# Minibinder mutations along the strands and loops of an N-acetyltransferase

An arginine on a loop of the target, an N-acetyltransferase, stood out at the binding site, with acidic binder residues gathered around its side chain and backbone. Nearby, strands 4 and 7 of the 81-residue minibinder paired with the target backbone. All structures and outcomes were computed rather than measured, with each effect judged by comparing predicted interfaces.

Target sequence: MNRGARSSSAAVNYKAEFRQALVRRGATIGANATIVCGTTIGQYAFIGAGAVVTRDVPAHALMVGAPAHRTGWMSRAGEKLGLDLVCPRTGERYREAAPGQLVLADMQR

Starting binder sequence: PIIYVAEVTVDGRRATIRSARPFLVDLLPDEEGGYDLLIRVAKEPKDLRPRKDPKEVVRGEKIDDPDPPPIPPDPVTIEFQ

Predicted structure:
């Protein structure tokens, strides 16, 4: 009898319902920002004051507004990155490895 | 109105977490020596169960705040100093 073709036959069980939010290390959340449950705030993200986060936030993202949207990128030192993606305090260089995904760049380049 | 509030210190910064619903905050060590915050929110206090490592758990304290910040039913509000 193959039971693996069918997951749960019951509807979502709400008798012990909880929701969760995950705030990764280094993230900063401004005053009165709201985080909707079911979302993850990526590492070193910066959520502006009064922002309402309704979706997952990429690492290093600078988010503002309600609903929040990304307006820039932050270094792990907490500095806003310019178009060159170089931290003005530390000189660390970042690159966008995929759309919306910022990582430290190799020091070769 | 009844809200739930916890204060935790993470990496030398104080965070205040507020919700209209009961919650626990788990401080989870990551592989790089920092901490993630996992905020678990339930409809009723009895629906929250601590992790098996209780030293890393902070429960939201129930208070009656007559002038709370706006808190929609499902989200949490987090503030770092």

Each candidate was made from the incumbent, the best design up to that point, and compared with it. Mutations were carried forward only where stated.

## The target loop at T28 and the strand edges

R13L replaced an arginine on binder strand 2 that hydrogen-bonded to target T28 and the backbone of target A27. The candidate scored far below the incumbent. Leucine found no lasting contact and the binder adopted a different pose, suggesting that the arginine's hydrogen bonds had helped to position it.

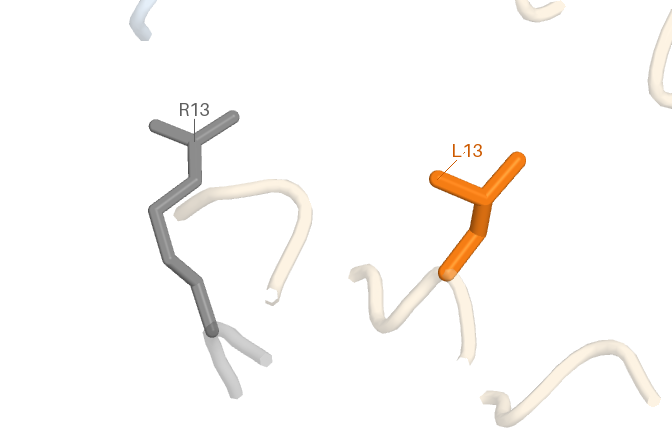
R13L, with the old binder overlaid on the new pose and no target residue near enough to draw; close-ups show old side chains in gray, new ones in orange and target residues in blue. Dashes in these pictures mark polar contacts in a single prediction; the description keeps to bonds found in a majority of the models.

D74A altered a binder loop aspartate that grazed target R19 and C37. It was predicted to be deleterious. Alanine kept only the faint C37 contact, while binder R40 gained packing on target Q20. Removing a negative charge near R19 may have caused the loss.

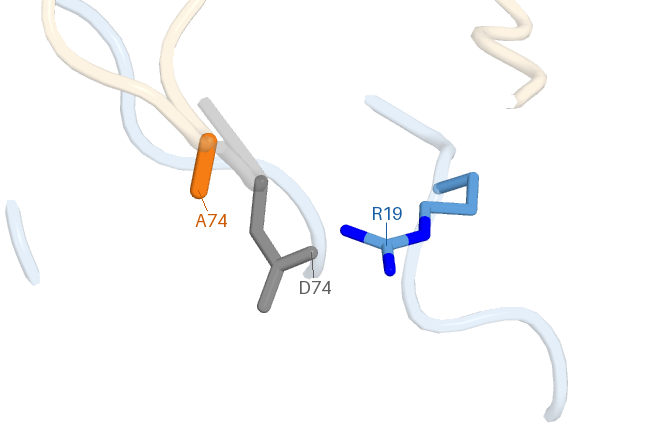
D74A beside target R19.

E32M and I39D changed a binder loop glutamate salt-bridged to target R25 and a strand 4 isoleucine whose backbone paired with target A21. This candidate was expected to be a much weaker binder, and it could not be placed reliably on the target. Losing the salt bridge or putting a charged, poor strand former in strand 4 could each have contributed.

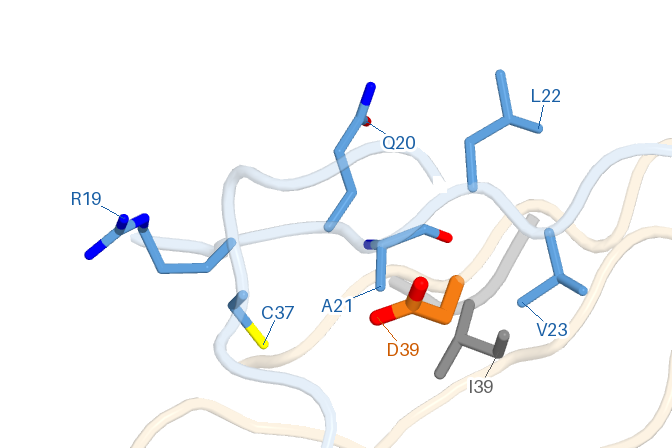
I39D overlaid on the earlier pose, with target R19, Q20, A21, L22, V23 and C37.

## Binder loops at the periphery

P68A replaced a binder loop proline that had no persistent target contact. The candidate scored above the incumbent, and the mutation was carried forward. Alanine also stayed clear of the target, while target R25 lost its salt bridge with binder D30 and its packing with binder E32. The contacts did not explain the gain.

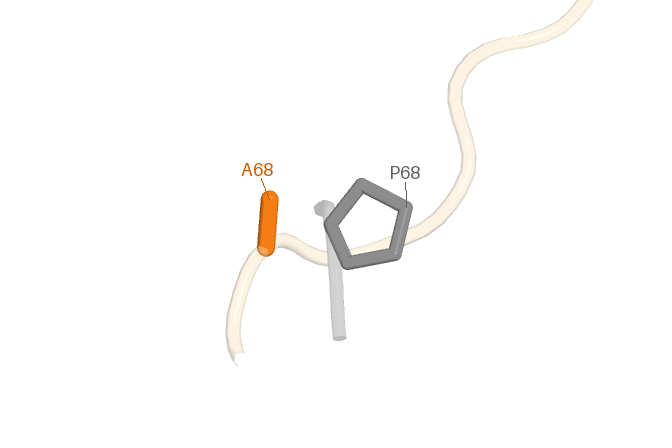
P68A, with no target residue near enough to draw.

R49Y exchanged a binder loop arginine that brushed target E17. It was predicted to be neutral. Tyrosine made no stable contact, although binder D30 and E32 recovered their interactions with target R25. The faint E17 contact probably contributed little.

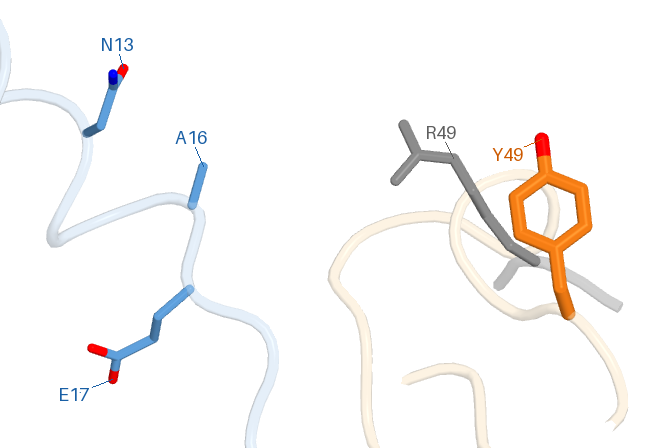
R49Y with target N13, A16 and E17.

## Binder strands 7 and 4

T77Q lengthened a residue of binder strand 7 that lightly touched target A33 and T34. The candidate was predicted to bind more tightly and became the incumbent. Glutamine made the same light contacts, and the salt bridge between binder D30 and target R25 returned. No local cause for the gain was apparent.

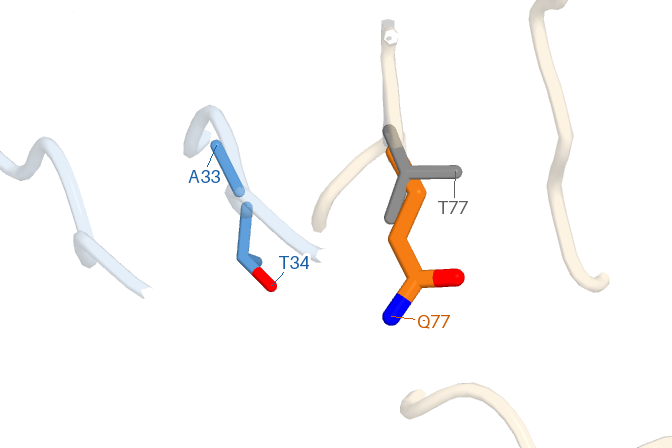
T77Q beside target A33 and T34.

V76N changed the adjacent binder valine, whose backbone paired with target I35. The result was a poorer predicted binder. In a shifted pose, asparagine hydrogen-bonded to target R19 and its backbone paired with target C37, while binder I78 took over the I35 pairing. Binder D74 lost a salt bridge to target R19, and binder P75 left target T34 and V36. The β-branched valine may have helped keep the strand in register.

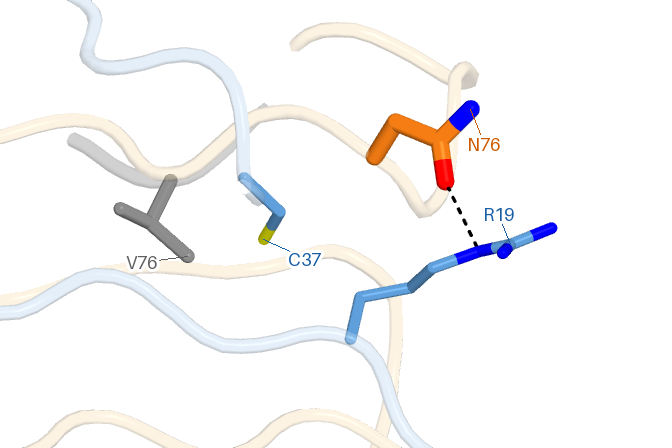
V76N with target R19 and C37, the old binder overlaid on the new pose.

L37A shortened a leucine on binder strand 4 that paired through its backbone with target V23. The candidate scored below the incumbent. The pairing survived, and binder Q77 gained packing on target T34. Leucine may therefore have mattered by supporting the binder's own strand.

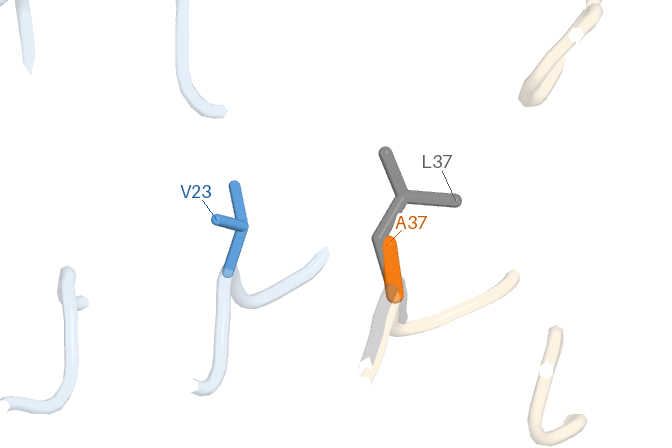
L37A beside target V23.

D36Y replaced an aspartate on binder strand 4 that formed a salt bridge with target R24 and hydrogen-bonded to the backbone of target R25. The candidate was predicted to bind far more weakly. Tyrosine lay against target L22 and R24 but kept neither polar interaction, and binder D30 lost its bridge to R25. Aromatic packing, even with new contacts from binder Q77 to target T34, apparently could not replace a carboxylate beside these arginines.

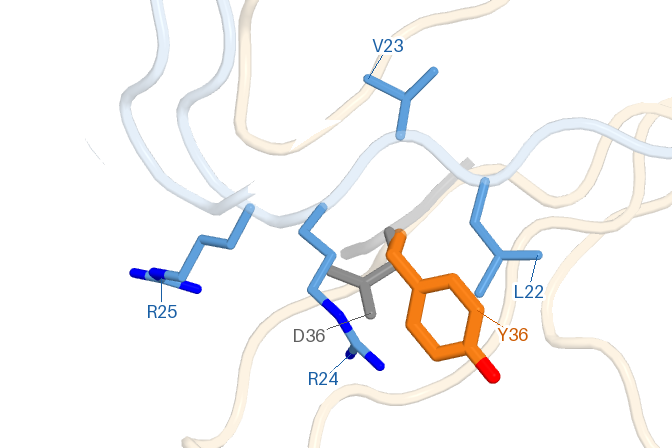
D36Y with target L22, V23, R24 and R25.

## The target segment from V23 to A31

R13K and E79P altered the binder arginine bonded to target A27 and T28 and a strand 7 glutamate resting on target A31. Together they were predicted to be strongly deleterious. Neither new residue held a target contact, and binder I78 and F80 lost packing on target I35 and V23, respectively. Lysine lacks arginine's hydrogen-bonding geometry and proline tends to disrupt strands, so either could have been responsible.

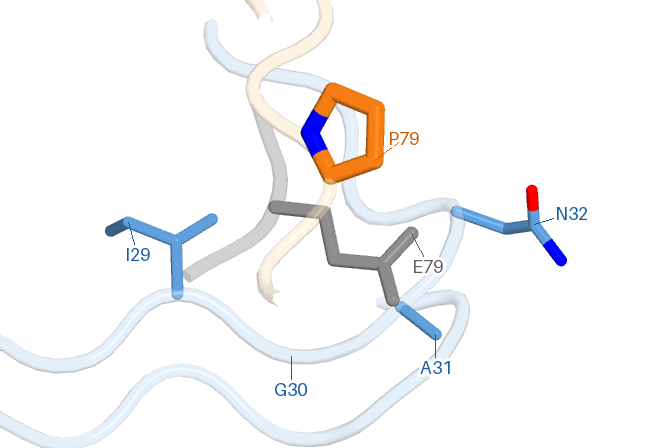
E79P with target I29, G30, A31 and N32.

E79F changed only the binder glutamate that rested on target A31. This candidate was expected to be a weaker binder. Phenylalanine covered target G30 as well as A31, but these small loop residues probably offered too little burial for a large hydrophobic ring.

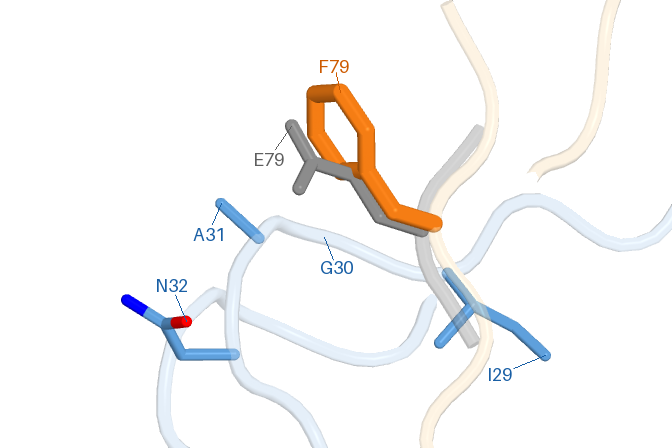
E79F with target I29, G30, A31 and N32.

L37F enlarged the binder leucine paired with the backbone of target V23. It scored below the incumbent. Phenylalanine kept the pairing and packed against V23, while binder F80 lost its own contact there. Taken with L37A, this suggested that leucine was large enough to support the strand without crowding its neighbors.

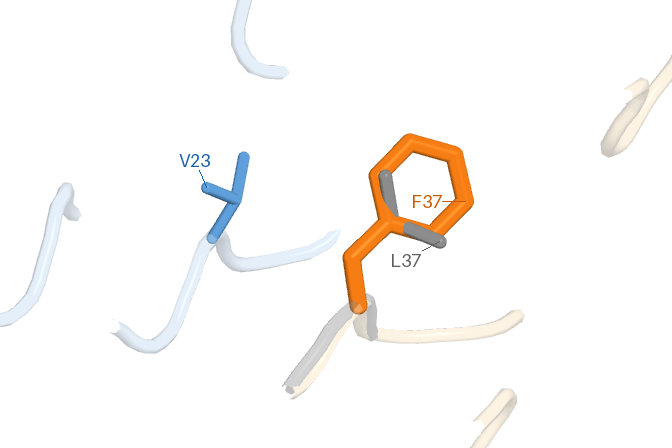
L37F beside target V23, the old binder overlaid on the new pose.

E32D shortened the binder loop residue salt-bridged to target R25. The candidate scored about level with the incumbent. Aspartate preserved the bridge, suggesting that either acid could serve. New contacts from binder L24 to target F18, and from binder K43 to target K15 and A16, brought no net benefit.

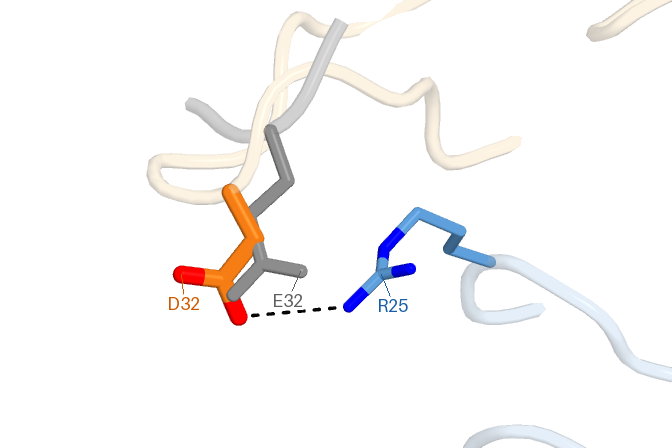
E32D beside target R25.

R13N and F80Y changed the binder arginine at target A27 and T28 and a strand 7 phenylalanine that lay against target V23, T28 and I29 and paired with the I29 backbone. The result was a far poorer predicted binder. The pose shifted, and neither new residue stayed in contact. Asparagine's shorter reach and a hydroxyl entering a hydrophobic patch were both plausible causes.

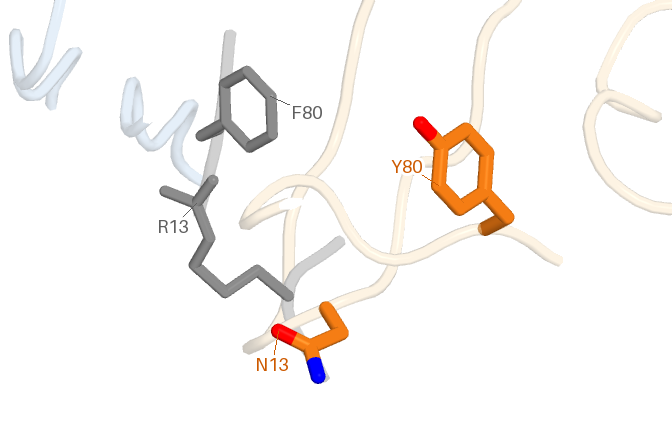
F80Y and R13N, with the old binder overlaid on the new pose and no target residue near enough to draw.

## Strand side chains and flanking loops

P70E and I78V combined a mutation at a binder loop proline lacking target contacts with one at a strand 7 isoleucine that packed against target I29 and I35. The pair was predicted to be neutral. Glutamate made no lasting contact, and valine retained only I29. A smaller β-branched hydrophobic residue seemed tolerable, at least in this combination.

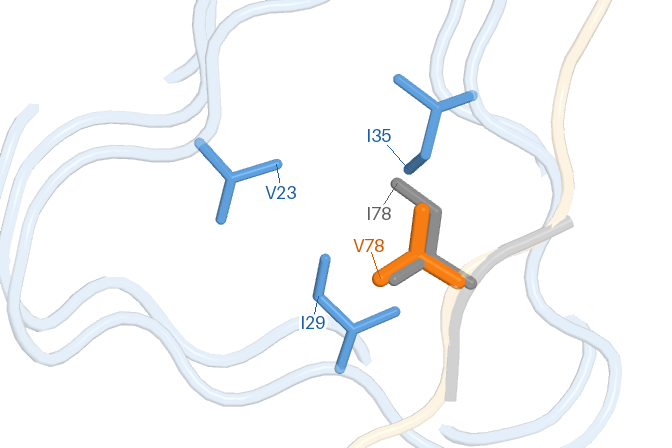
I78V with target V23, I29 and I35.

R49E and I78W reversed the charge of a binder loop residue, by then out of contact, and enlarged the isoleucine at target I29 and I35. The candidate scored far below the incumbent. Glutamate remained clear of the target. Tryptophan contacted target V23 and I29 and paired with the A33 backbone, but lost I35. Its bulk was a plausible cause, although the mutations were not tested separately.

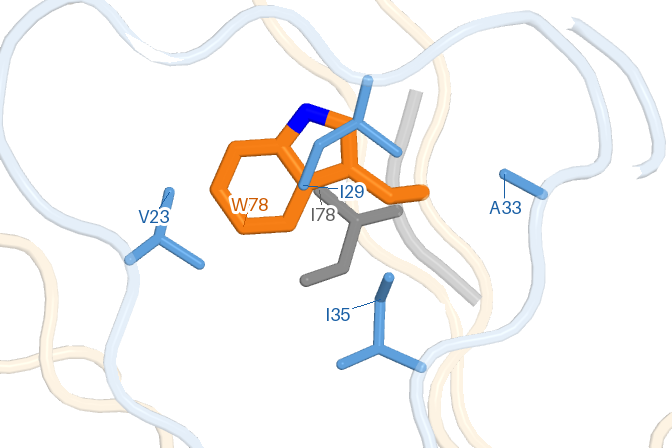
I78W with target V23, I29, A33 and I35.

V41Y replaced a valine on binder strand 4 that paired with the backbone of target R19 and packed against target C37. It was predicted to be strongly deleterious. Tyrosine kept those contacts and added packing on R19, which lost its salt bridge to binder D74. The ring may have obstructed that charge pair.

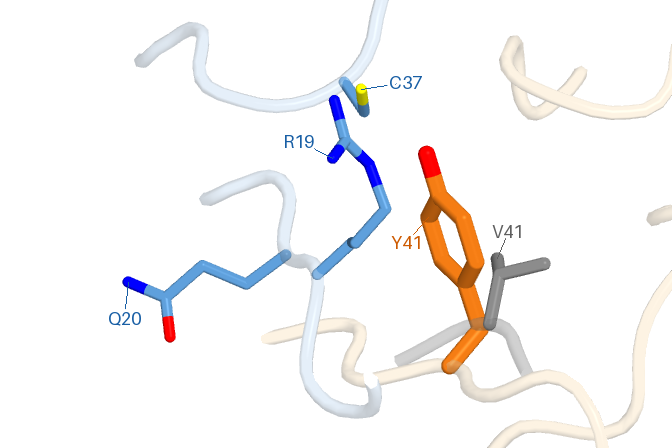
V41Y with target R19, Q20 and C37.

R40T and P75A changed an arginine on binder strand 4 that rested on target F18 and a strand 7 proline that lay against target T34 and V36. The candidate was expected to be a stronger binder, and both mutations were carried forward. Threonine kept F18 and added packing and a hydrogen bond to target Q20, while alanine retained only V36. Binder D74 gained backbone pairing with target C37, and binder D47 settled against target E17 despite their like charges. Threonine suits strands, and removing proline may have let the pairing extend, but neither mutation could be credited alone.

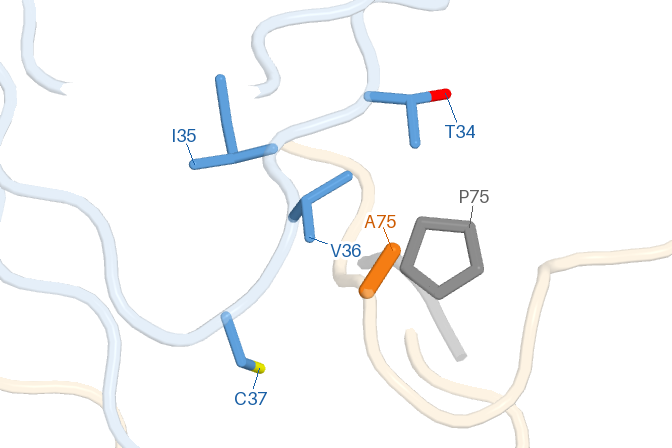
P75A with target T34, I35, V36 and C37.

D74M and I78K replaced the binder aspartate paired with target C37 and the isoleucine that contacted target I29 and I35 and now paired with target A33. The candidate was predicted to bind more weakly. Methionine kept its pairing and reached target F18 and R19. Lysine added hydrogen bonds to the target backbone at I29 and N32 but lost I35, and binder R13, E79 and F80 lost contacts with target A27, A31 and V23, respectively. Placing a charge among hydrophobic residues, or removing the acid near R19, may have outweighed the added contacts.

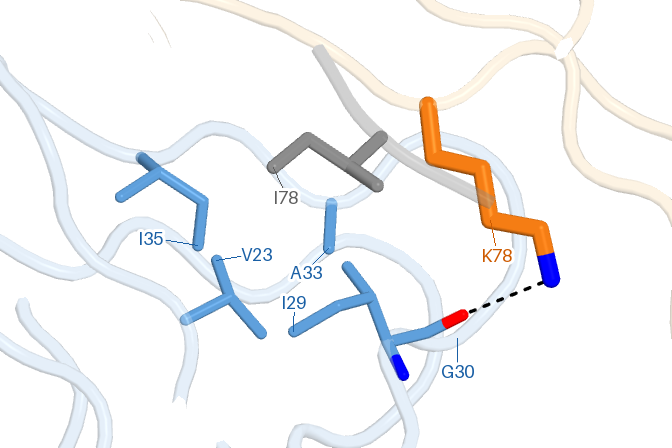
I78K with target V23, I29, G30, A33 and I35.

## The whole interface

The best design carried R40T, P68A, P75A and T77Q. It scored far above the starting binder, and its interface was predicted with confidence.

Final binder sequence: PIIYVAEVTVDGRRATIRSARPFLVDLLPDEEGGYDLLITVAKEPKDLRPRKDPKEVVRGEKIDDPDAPPIPPDAVQIEFQ

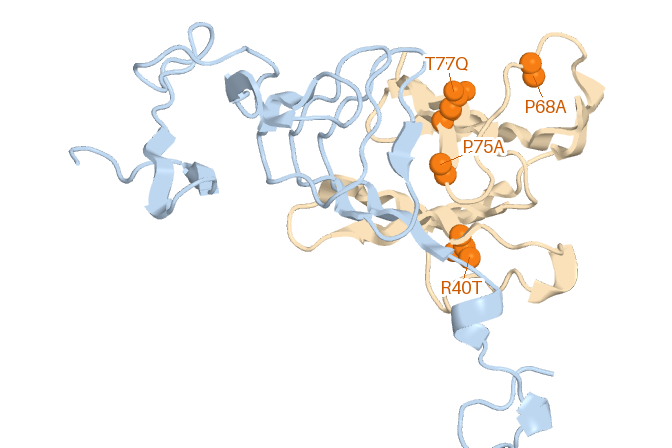
The final complex, with the target in pale blue, the binder in pale orange and side chains that differ from the start as orange spheres.

The predictions favored backbone pairing of binder strand 4 with target R19, A21 and V23, and of strand 7 and its preceding loop with target I29, A33, I35 and C37. Medium-sized aliphatic side chains suited binder positions 37, 39, 41, 76 and 78, with F80 covering target V23, T28 and I29. The evidence for positions 39, 78 and 80 came only from combined mutations. Binder T40 and A75 were favored as a pair, and A68 and Q77 individually, for less evident reasons.

Among polar contacts, the predictions favored binder R13 at target A27 and T28, binder D36 at target R24 and R25, either acid at binder position 32, and binder D74 near target R19. They disfavored aromatic rings at binder positions 36, 37, 41 and 79, even where these added packing, as well as candidates that made the aliphatic strand positions polar or charged.